A binder at this site has to cover a greasy helical surface while also dealing with the charges around it. The target, a PaaX family transcriptional regulator C-terminal domain-containing protein from Actinomycetes, presents leucines, tryptophans and a phenylalanine, bordered by acidic residues, arginines and a histidine. All structures and binding effects described here are inferred by computation, not observed in experiments.

Target sequence: MQAGQARRVDPAGSAGEERDLIAQAWDLAAIRPLFTDFVERFAGLDPATDEDAFVARLRMVHAWRLVFDRDPRLPVEFLPPDWPGTAATDLFIDNWLTWYEAADRWWRGLCAG

Starting minibinder, 63 residues: MSKKIKISDSAIDELIEIAKDLYKEGKISEYQFNVFIESLKKVKESGNKRALAKIIKSIARYL

Predicted structure:
């Protein structure tokens, strides 16, 4: 899908019109809940065991791939206010790093067996 | 002794769902999908850790 037009945005007069055109091309109303659902699904998880951490990371990577395929990757000035992409990306990175050692421990134990 | 039970059904069930999604999305062929599903079902019953690790590596190539 084309990422909209390569024309300059006039912040005083035409930014809303370009956001409308982009929303039609990318169906942003349908994409937004993919990001907010991701945040709701993965925020606040605290895996209890090494296996739980591995499974949580696997579920999160799989879910993120589906969201990533739909991400318009547009400059912020072309997106609605409070577009949730940054929050979802930050959460992915934070969880991945937080769960890393436990998940790796389980994985190495699995491979050694 | 530790060849089963230490691999929870949760991990295997999640991998099965991922393989189904990959197939529905066209990322893997019907042959690859059938191999993944049958292999995961066998590991679910056997608890073979080495076999599970091999399957996880294979599936991860498409994530």
């Amino acid at each position: 899908m084309q990422a909209g037009q390569a024309r300059r945005v006039d912040p005083a007069g035409s930014a809303g019109e370009e956001r409308d055109l982009i929303a039609q091309a990318w169906d942003l109303a349908a994409i937004r809940p993919l990001f907010t659902d991701f945040v709701e699904r993965f925020a606040g998880l605290d895996p209890a065991t090494d296996e739980d951490a591995f499974v949580a990371r696997l579920r999160m990577v799989h879910a993120w791939r589906l969201v990533f395929d739909r991400d318009p990757r547009l400059p912020v000035e072309f997106l609605p206010p409070d577009w949730p992409g940054t929050a979802a990306t930050d959460l992915f990175i934070d969880n991945w790093l937080t769960w890393y050692e436990a998940a790796d421990r389980w994985w190495r134990g699995l491979c050694a067996g | 002794m530790s060849k089963k039970i230490k691999i929870s059904d949760s991990a295997i069930d999640e991998l099965i769902e991922i393989a189904k999604d990959l197939y529905k999305e066209g990322k893997i062929s019907e042959y690859q999908f059938n191999v993944f599903i049958e292999s995961l079902k066998k590991v679910k019953e056997s608890g073979n850790k080495r076999a599970l690790a091999k399957i996880i590596k294979s599936i991860a190539r498409y994530l």

The starting binder mainly uses its first and third helices. On helix 1, Leu15 and Ile18 rest against target Leu58, while Glu14, Asp21 and Glu25 pair with target Arg59, His62 and Arg65, respectively. Helix 3 lies across target Phe54, Trp107 and Leu110. Each mutant carries one edit to the binder and is compared with the best design so far, initially the starting sequence.

### Mutant 1: position 25

Arginine in place of Glu25 is predicted to impair binding. The original glutamate, on helix 1, forms a salt bridge with target Arg65, and the mutant has no reliable modelled placement. Reversing the charge probably turns that attraction into repulsion.

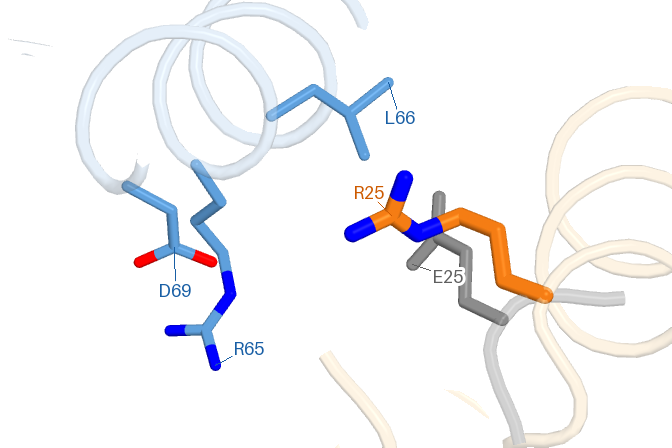
Arginine (orange) in place of Glu25 (gray), with target Arg65, Leu66 and Asp69 in blue. The close-ups each come from a single predicted structure, whose polar contacts are dashed; the text counts only contacts that most of the models share.

### Mutant 2: position 52

Asparagine in place of Leu52 is computed to be unfavorable. This helix 3 leucine sits against target Leu110, and without it the docking becomes uncertain. A polar amide is likely a poor partner for a leucine, which cannot replace the hydrogen bonds the amide makes with water.

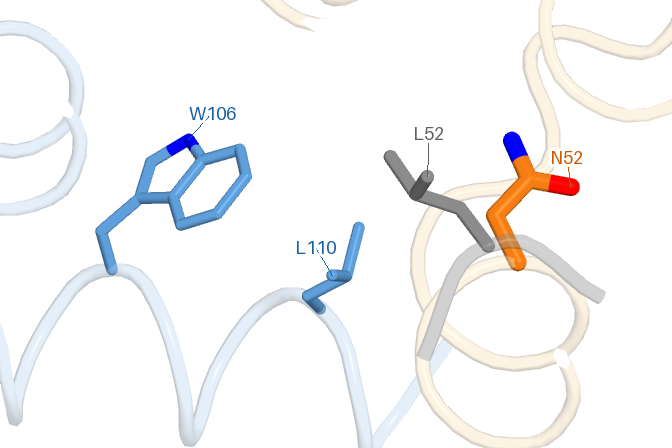
Asparagine in place of Leu52, overlaid on the earlier pose, with target Trp106 and Leu110.

### Mutant 3: position 63

The calculation disfavors arginine in place of Leu63. The binder's terminal leucine only grazes target Leu58, Val61, His62 and Arg65, yet the mutant lacks a convincing bound arrangement. A positive charge may be unwelcome beside nonpolar residues and another arginine.

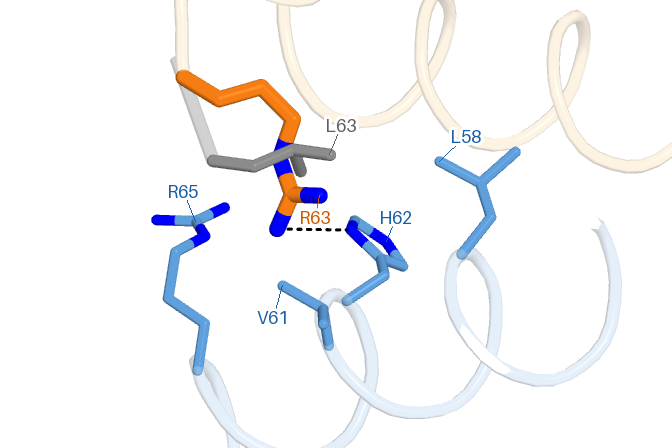
Arginine in place of Leu63, with target Leu58, Val61, His62 and Arg65.

### Mutant 4: position 25

With alanine in place of Glu25, the binder underperforms in silico. A methyl group cannot make the salt bridge to target Arg65, and no dependable complex emerges. Since alanine adds neither bulk nor positive charge, the result suggests that the glutamate itself is useful.

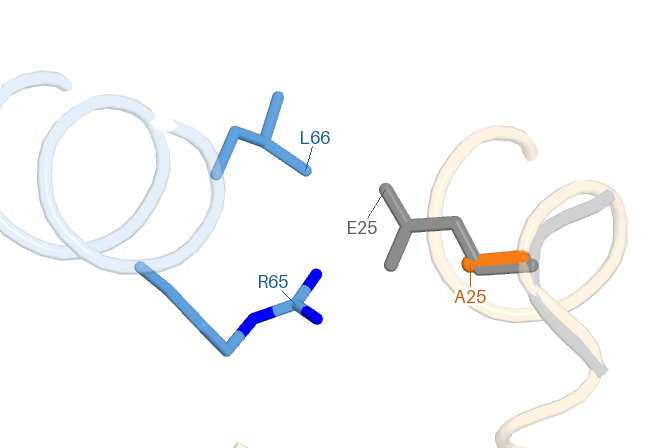
Alanine in place of Glu25, superimposed on the earlier pose, with target Arg65 and Leu66.

### Mutant 5: position 57

Leucine in place of Lys57 is predicted to be damaging. The helix 3 lysine lies against target Trp107, whereas the mutant's position is unresolved. Lysine can drape its long, flexible chain over an aromatic ring, a fit that branched leucine may not reproduce despite being more hydrophobic.

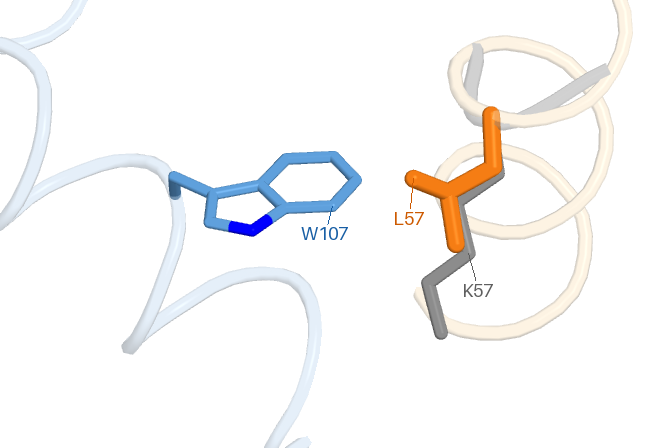
Leucine in place of Lys57, laid over the earlier pose, with target Trp107.

### Mutant 6: position 22

Glutamine in place of Leu22 is disfavored by the calculation. This helix 1 leucine has only a glancing contact with target Arg65, so direct contacts hardly explain why the docking becomes doubtful. The leucine may instead help hold the binder's own helices together.

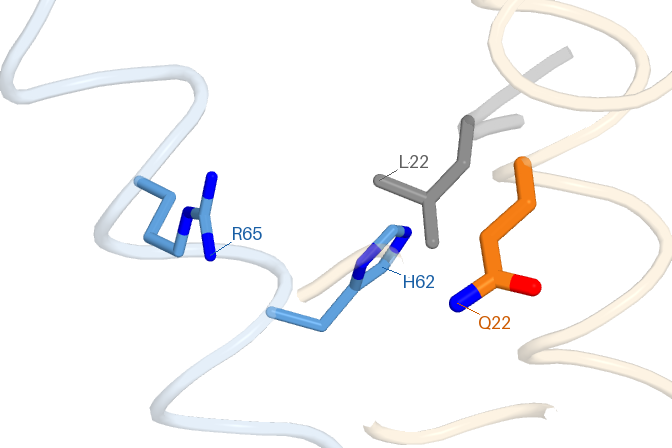
Glutamine in place of Leu22, with target His62 and Arg65.

### Mutant 7: position 21

Putting serine in place of Asp21 is predicted to impair binding. From helix 1, the aspartate both touches target His62 and hydrogen bonds to it. The mutant cannot be placed with confidence, perhaps because serine's shorter, neutral side chain is a poor substitute in that bond.

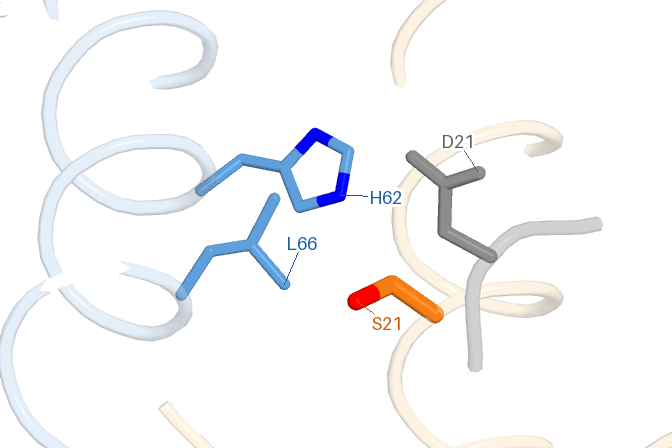
Serine in place of Asp21, with target His62 and Leu66.

### Mutant 8: position 25

Glutamine in place of Glu25 underperforms in silico. It preserves the approximate shape of the side chain that pairs with target Arg65, but yields no trustworthy complex. This close comparison points to the negative charge as the useful feature.

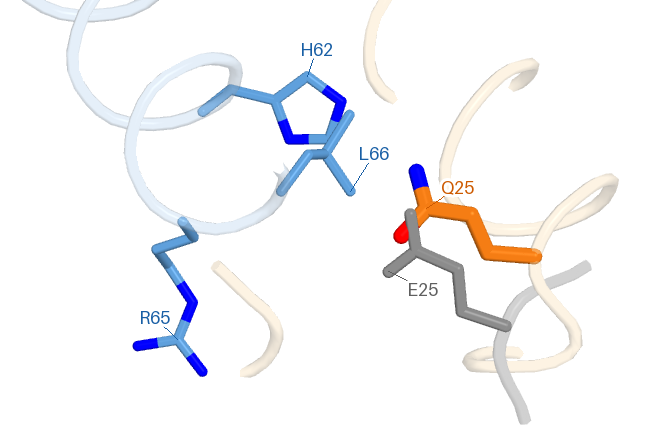
Glutamine in place of Glu25, with target His62, Arg65 and Leu66.

### Mutant 9: position 25

Tyrosine in place of Glu25 is computed to be unfavorable. An aromatic ring can stack against arginine, but with the binding mode uncertain, there is no sign that it compensates for the lost salt bridge to target Arg65.

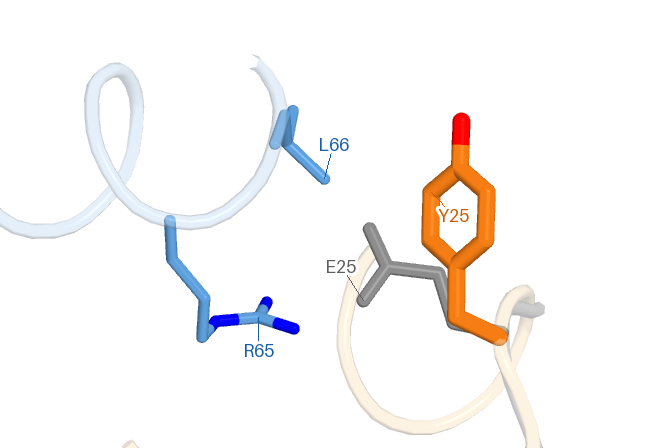
Tyrosine in place of Glu25, overlaid on the earlier pose, with target Arg65 and Leu66.

### Mutant 10: position 53

The calculation disfavors leucine in place of Ala53. The helix 3 alanine nestles against target Trp107 and Leu110, and the mutant finds no clear seat. There is probably too little room for the larger side chain. The starting sequence is still the best design so far.

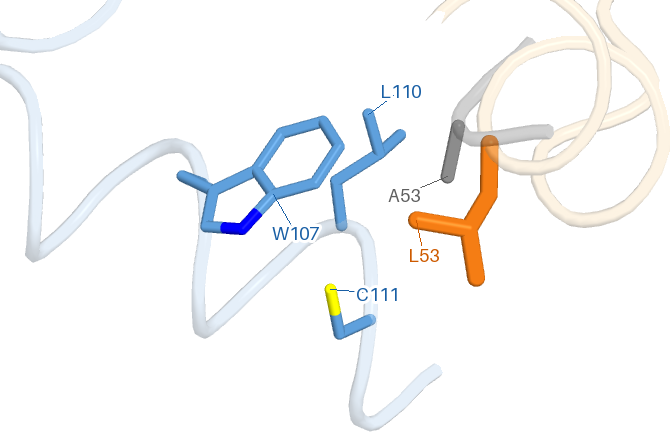
Leucine in place of Ala53, with target Trp107, Leu110 and Cys111.

### Mutant 11: position 10

Lysine in place of Ser10 is predicted to improve binding. The serine, early in helix 1, merely brushes target Val55, while the lysine forms a salt bridge with target Asp52. Its length and charge appear to put an underused position to work at the site's acidic edge. This edit is carried forward.

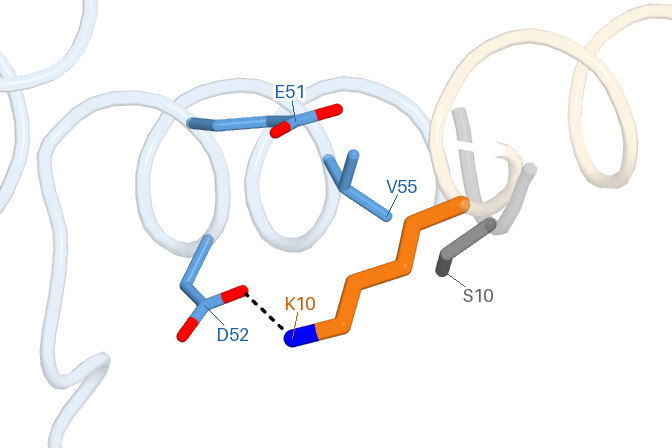
Lysine in place of Ser10, with target Glu51, Asp52 and Val55.

### Mutant 12: position 11

Added to the Lys10 design, lysine in place of Ala11 is predicted to be damaging. The helix 1 alanine touches target Trp106. In the mutant, the binder docks differently, with the new lysine against target Leu97 and salt-bridged to target Asp94. Lysine may not fit the original arrangement, and a new salt bridge does not guarantee a better complex.

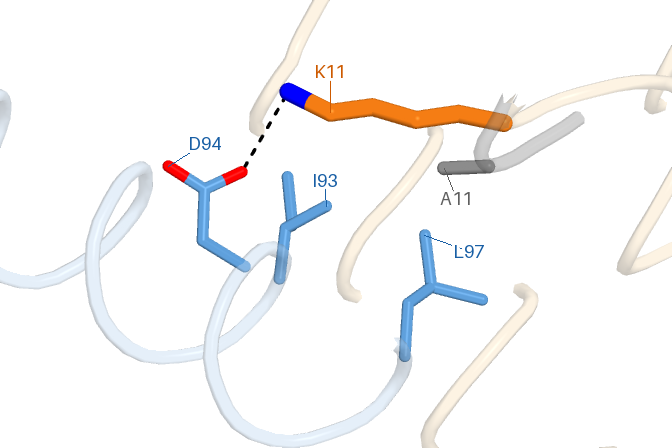
Lysine in place of Ala11, with the old binder laid onto the new pose beside target Ile93, Asp94 and Leu97.

### Mutant 13: position 22

Tyrosine in place of Leu22 is computed to be strongly unfavorable. No credible bound structure results, which the leucine's marginal contact with target Arg65 does not explain. Together with the glutamine mutant, this suggests that the binder's own packing needs a nonpolar side chain of about leucine's shape.

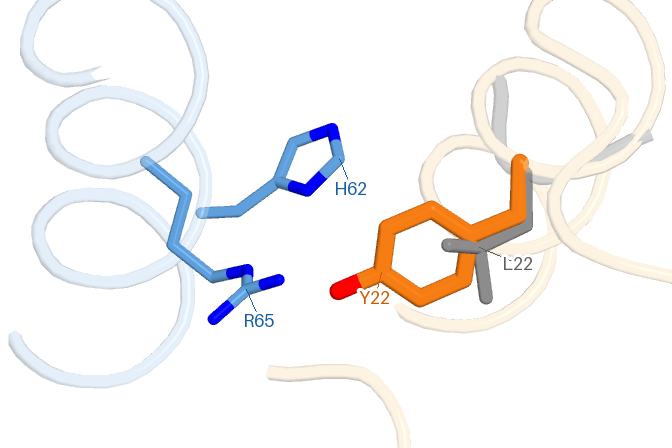
Tyrosine in place of Leu22, with target His62 and Arg65.

### Mutant 14: position 25

With phenylalanine in place of Glu25, the binder underperforms the best design so far in silico. The ring settles against target Leu66, but the salt bridge to target Arg65 is gone. The nonpolar contact seems an inadequate trade, consistent with every other replacement of this glutamate.

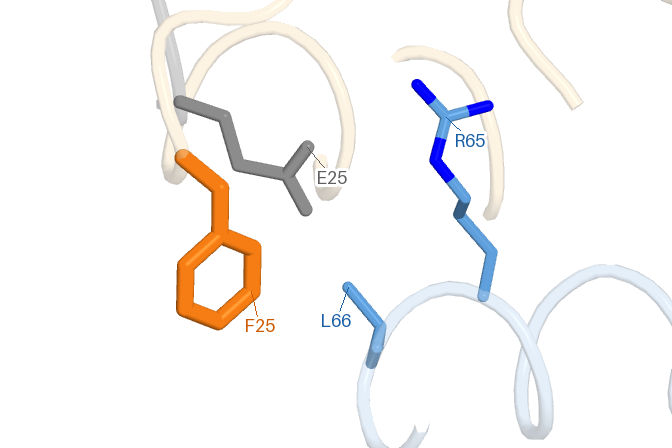
Phenylalanine in place of Glu25, with target Arg65 and Leu66.

### Mutant 15: position 14

Alanine in place of Glu14 is predicted to improve binding greatly. The helix 1 glutamate contacts target Leu58 and Arg59 and forms a salt bridge with the latter, while alanine keeps only the packing against that arginine.

The gains appear elsewhere. Binder Ala11 makes a backbone hydrogen bond to target Glu51, binder Arg50 hydrogen bonds to the backbone of target Ala112, and binder Ile56 reaches target Trp106. A smaller side chain plausibly lets both helices seat better, outweighing the lost salt bridge. Ala14 joins Lys10 in the best design so far.

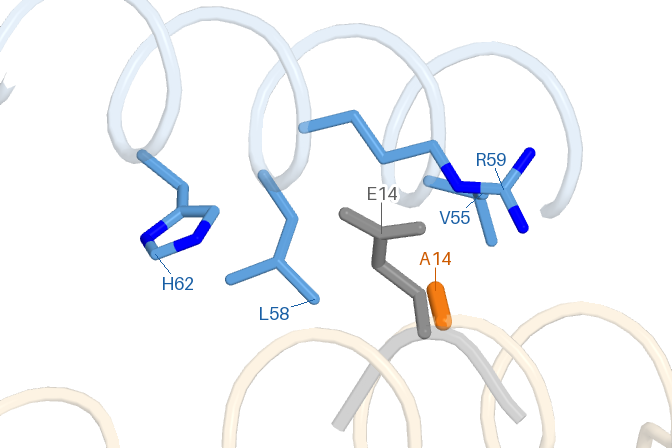
Alanine in place of Glu14, with target Val55, Leu58, Arg59 and His62.

### Mutant 16: position 6

Arginine in place of Lys6 is predicted to be tolerated, with essentially no change. Neither side chain makes a lasting contact with the target from this loop, and the charge is conserved. The edit is not carried forward.

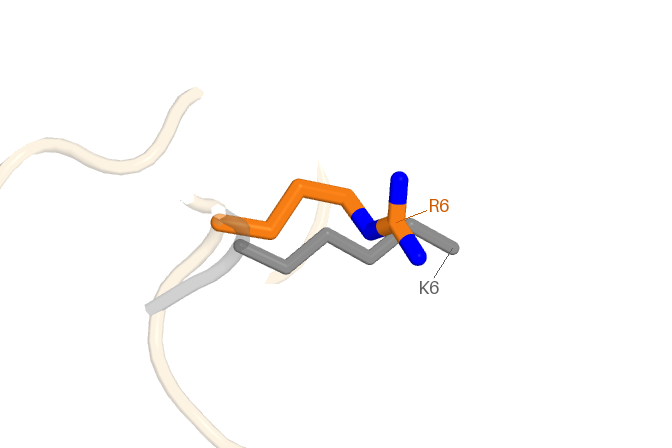
Arginine in place of Lys6, with no target residue near enough to be drawn.

### Mutant 17: position 14

Aspartate in place of Ala14 is strongly disfavored by the calculation. Alanine rests against target Arg59, and although aspartate offers that residue an opposite charge, the mutant has no well-defined placement. Both acids tried here may crowd a close approach, and aspartate is also much less suited to a helix than alanine.

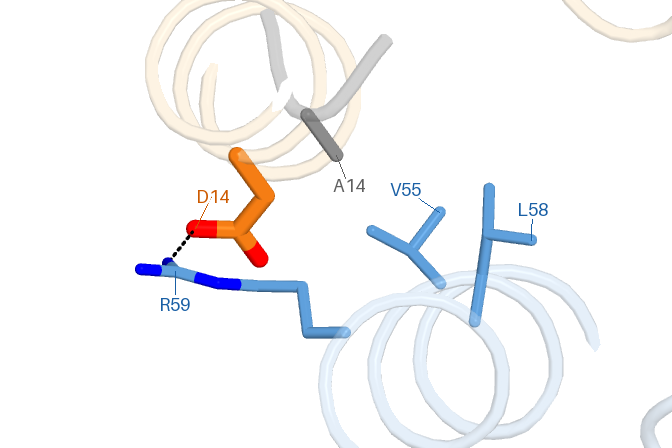
Aspartate in place of Ala14, with target Val55, Leu58 and Arg59.

### Mutant 18: position 18

Serine in place of Ile18 is predicted to impair binding severely. The helix 1 isoleucine covers target Leu58 and His62, which serine scarcely reaches. Binder Asp21 also loses its hydrogen bond to target His62, and binder Glu25 its salt bridge to target Arg65. New backbone hydrogen bonds from binder Tyr62 and Leu63 to that arginine do not make up the difference. The isoleucine seems to anchor the helix so that its polar neighbors line up.

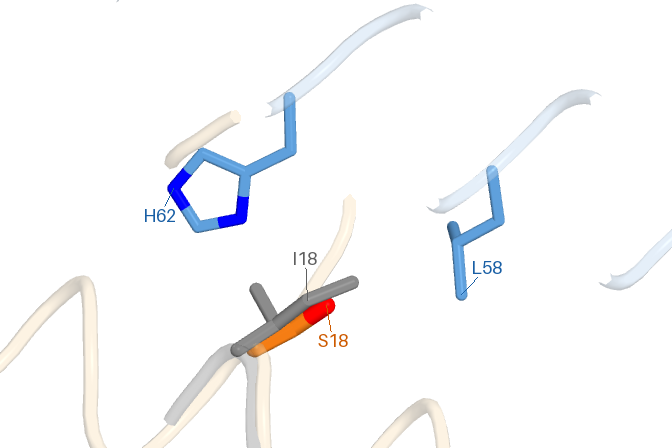
Serine in place of Ile18, with target Leu58 and His62.

### Mutant 19: position 17

Tryptophan in place of Glu17 is computed to be unfavorable. This helix 1 position exchanges a salt bridge with target Arg59 for contact with target His62, and binder Arg50 loses its hydrogen bond to the backbone of target Ala112. Besides removing a charge pair, the bulky ring may disturb how the binder sits.

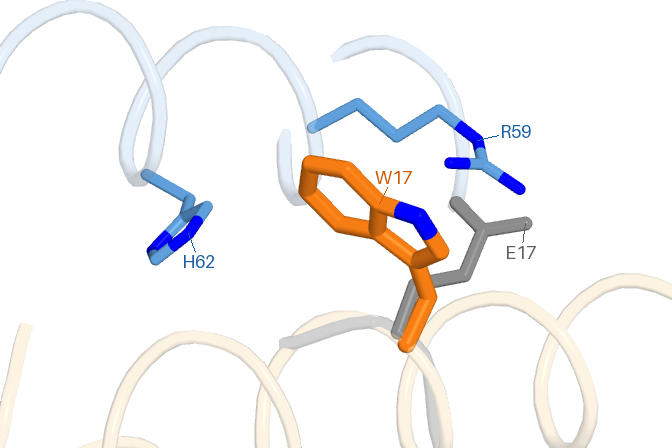
Tryptophan in place of Glu17, with target Arg59 and His62.

### What the predictions favor

The best design overall has lysine in place of Ser10 and alanine in place of Glu14. It far outperforms the starting binder in silico, and its interface is predicted with confidence.

Final sequence: MSKKIKISDKAIDALIEIAKDLYKEGKISEYQFNVFIESLKKVKESGNKRALAKIIKSIARYL

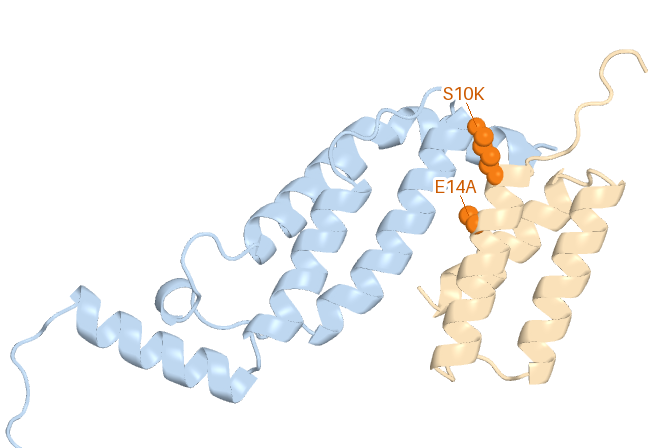
The final complex, with the target pale blue, the binder pale orange, and the changed side chains, Lys10 and Ala14, as orange spheres.

The predictions favor a closely fitted nonpolar center. On helix 1, binder Leu15 and Ile18 cover target Leu58, and position 18 appears to need hydrophobic bulk. On helix 3, binder Leu52, Ala53, Ile56 and the long chain of Lys57 cover the patch around target Trp107 and Leu110. Small residues matter too, with alanine preferred over every alternative tried at binder positions 11, 14 and 53. Binder Leu22 and Leu63 are worth keeping despite their modest initial contacts.

Around that center, the calculation favors complementary polar partners: binder Lys10 for target Asp52, and binder Glu17, Asp21 and Glu25 for target Arg59, His62 and Arg65, respectively. It argues against exchanging those acids for neutral or positive side chains, making the nonpolar anchors polar, or enlarging the alanines. At binder position 14 in particular, the predictions favor a small side chain even at the price of a salt bridge.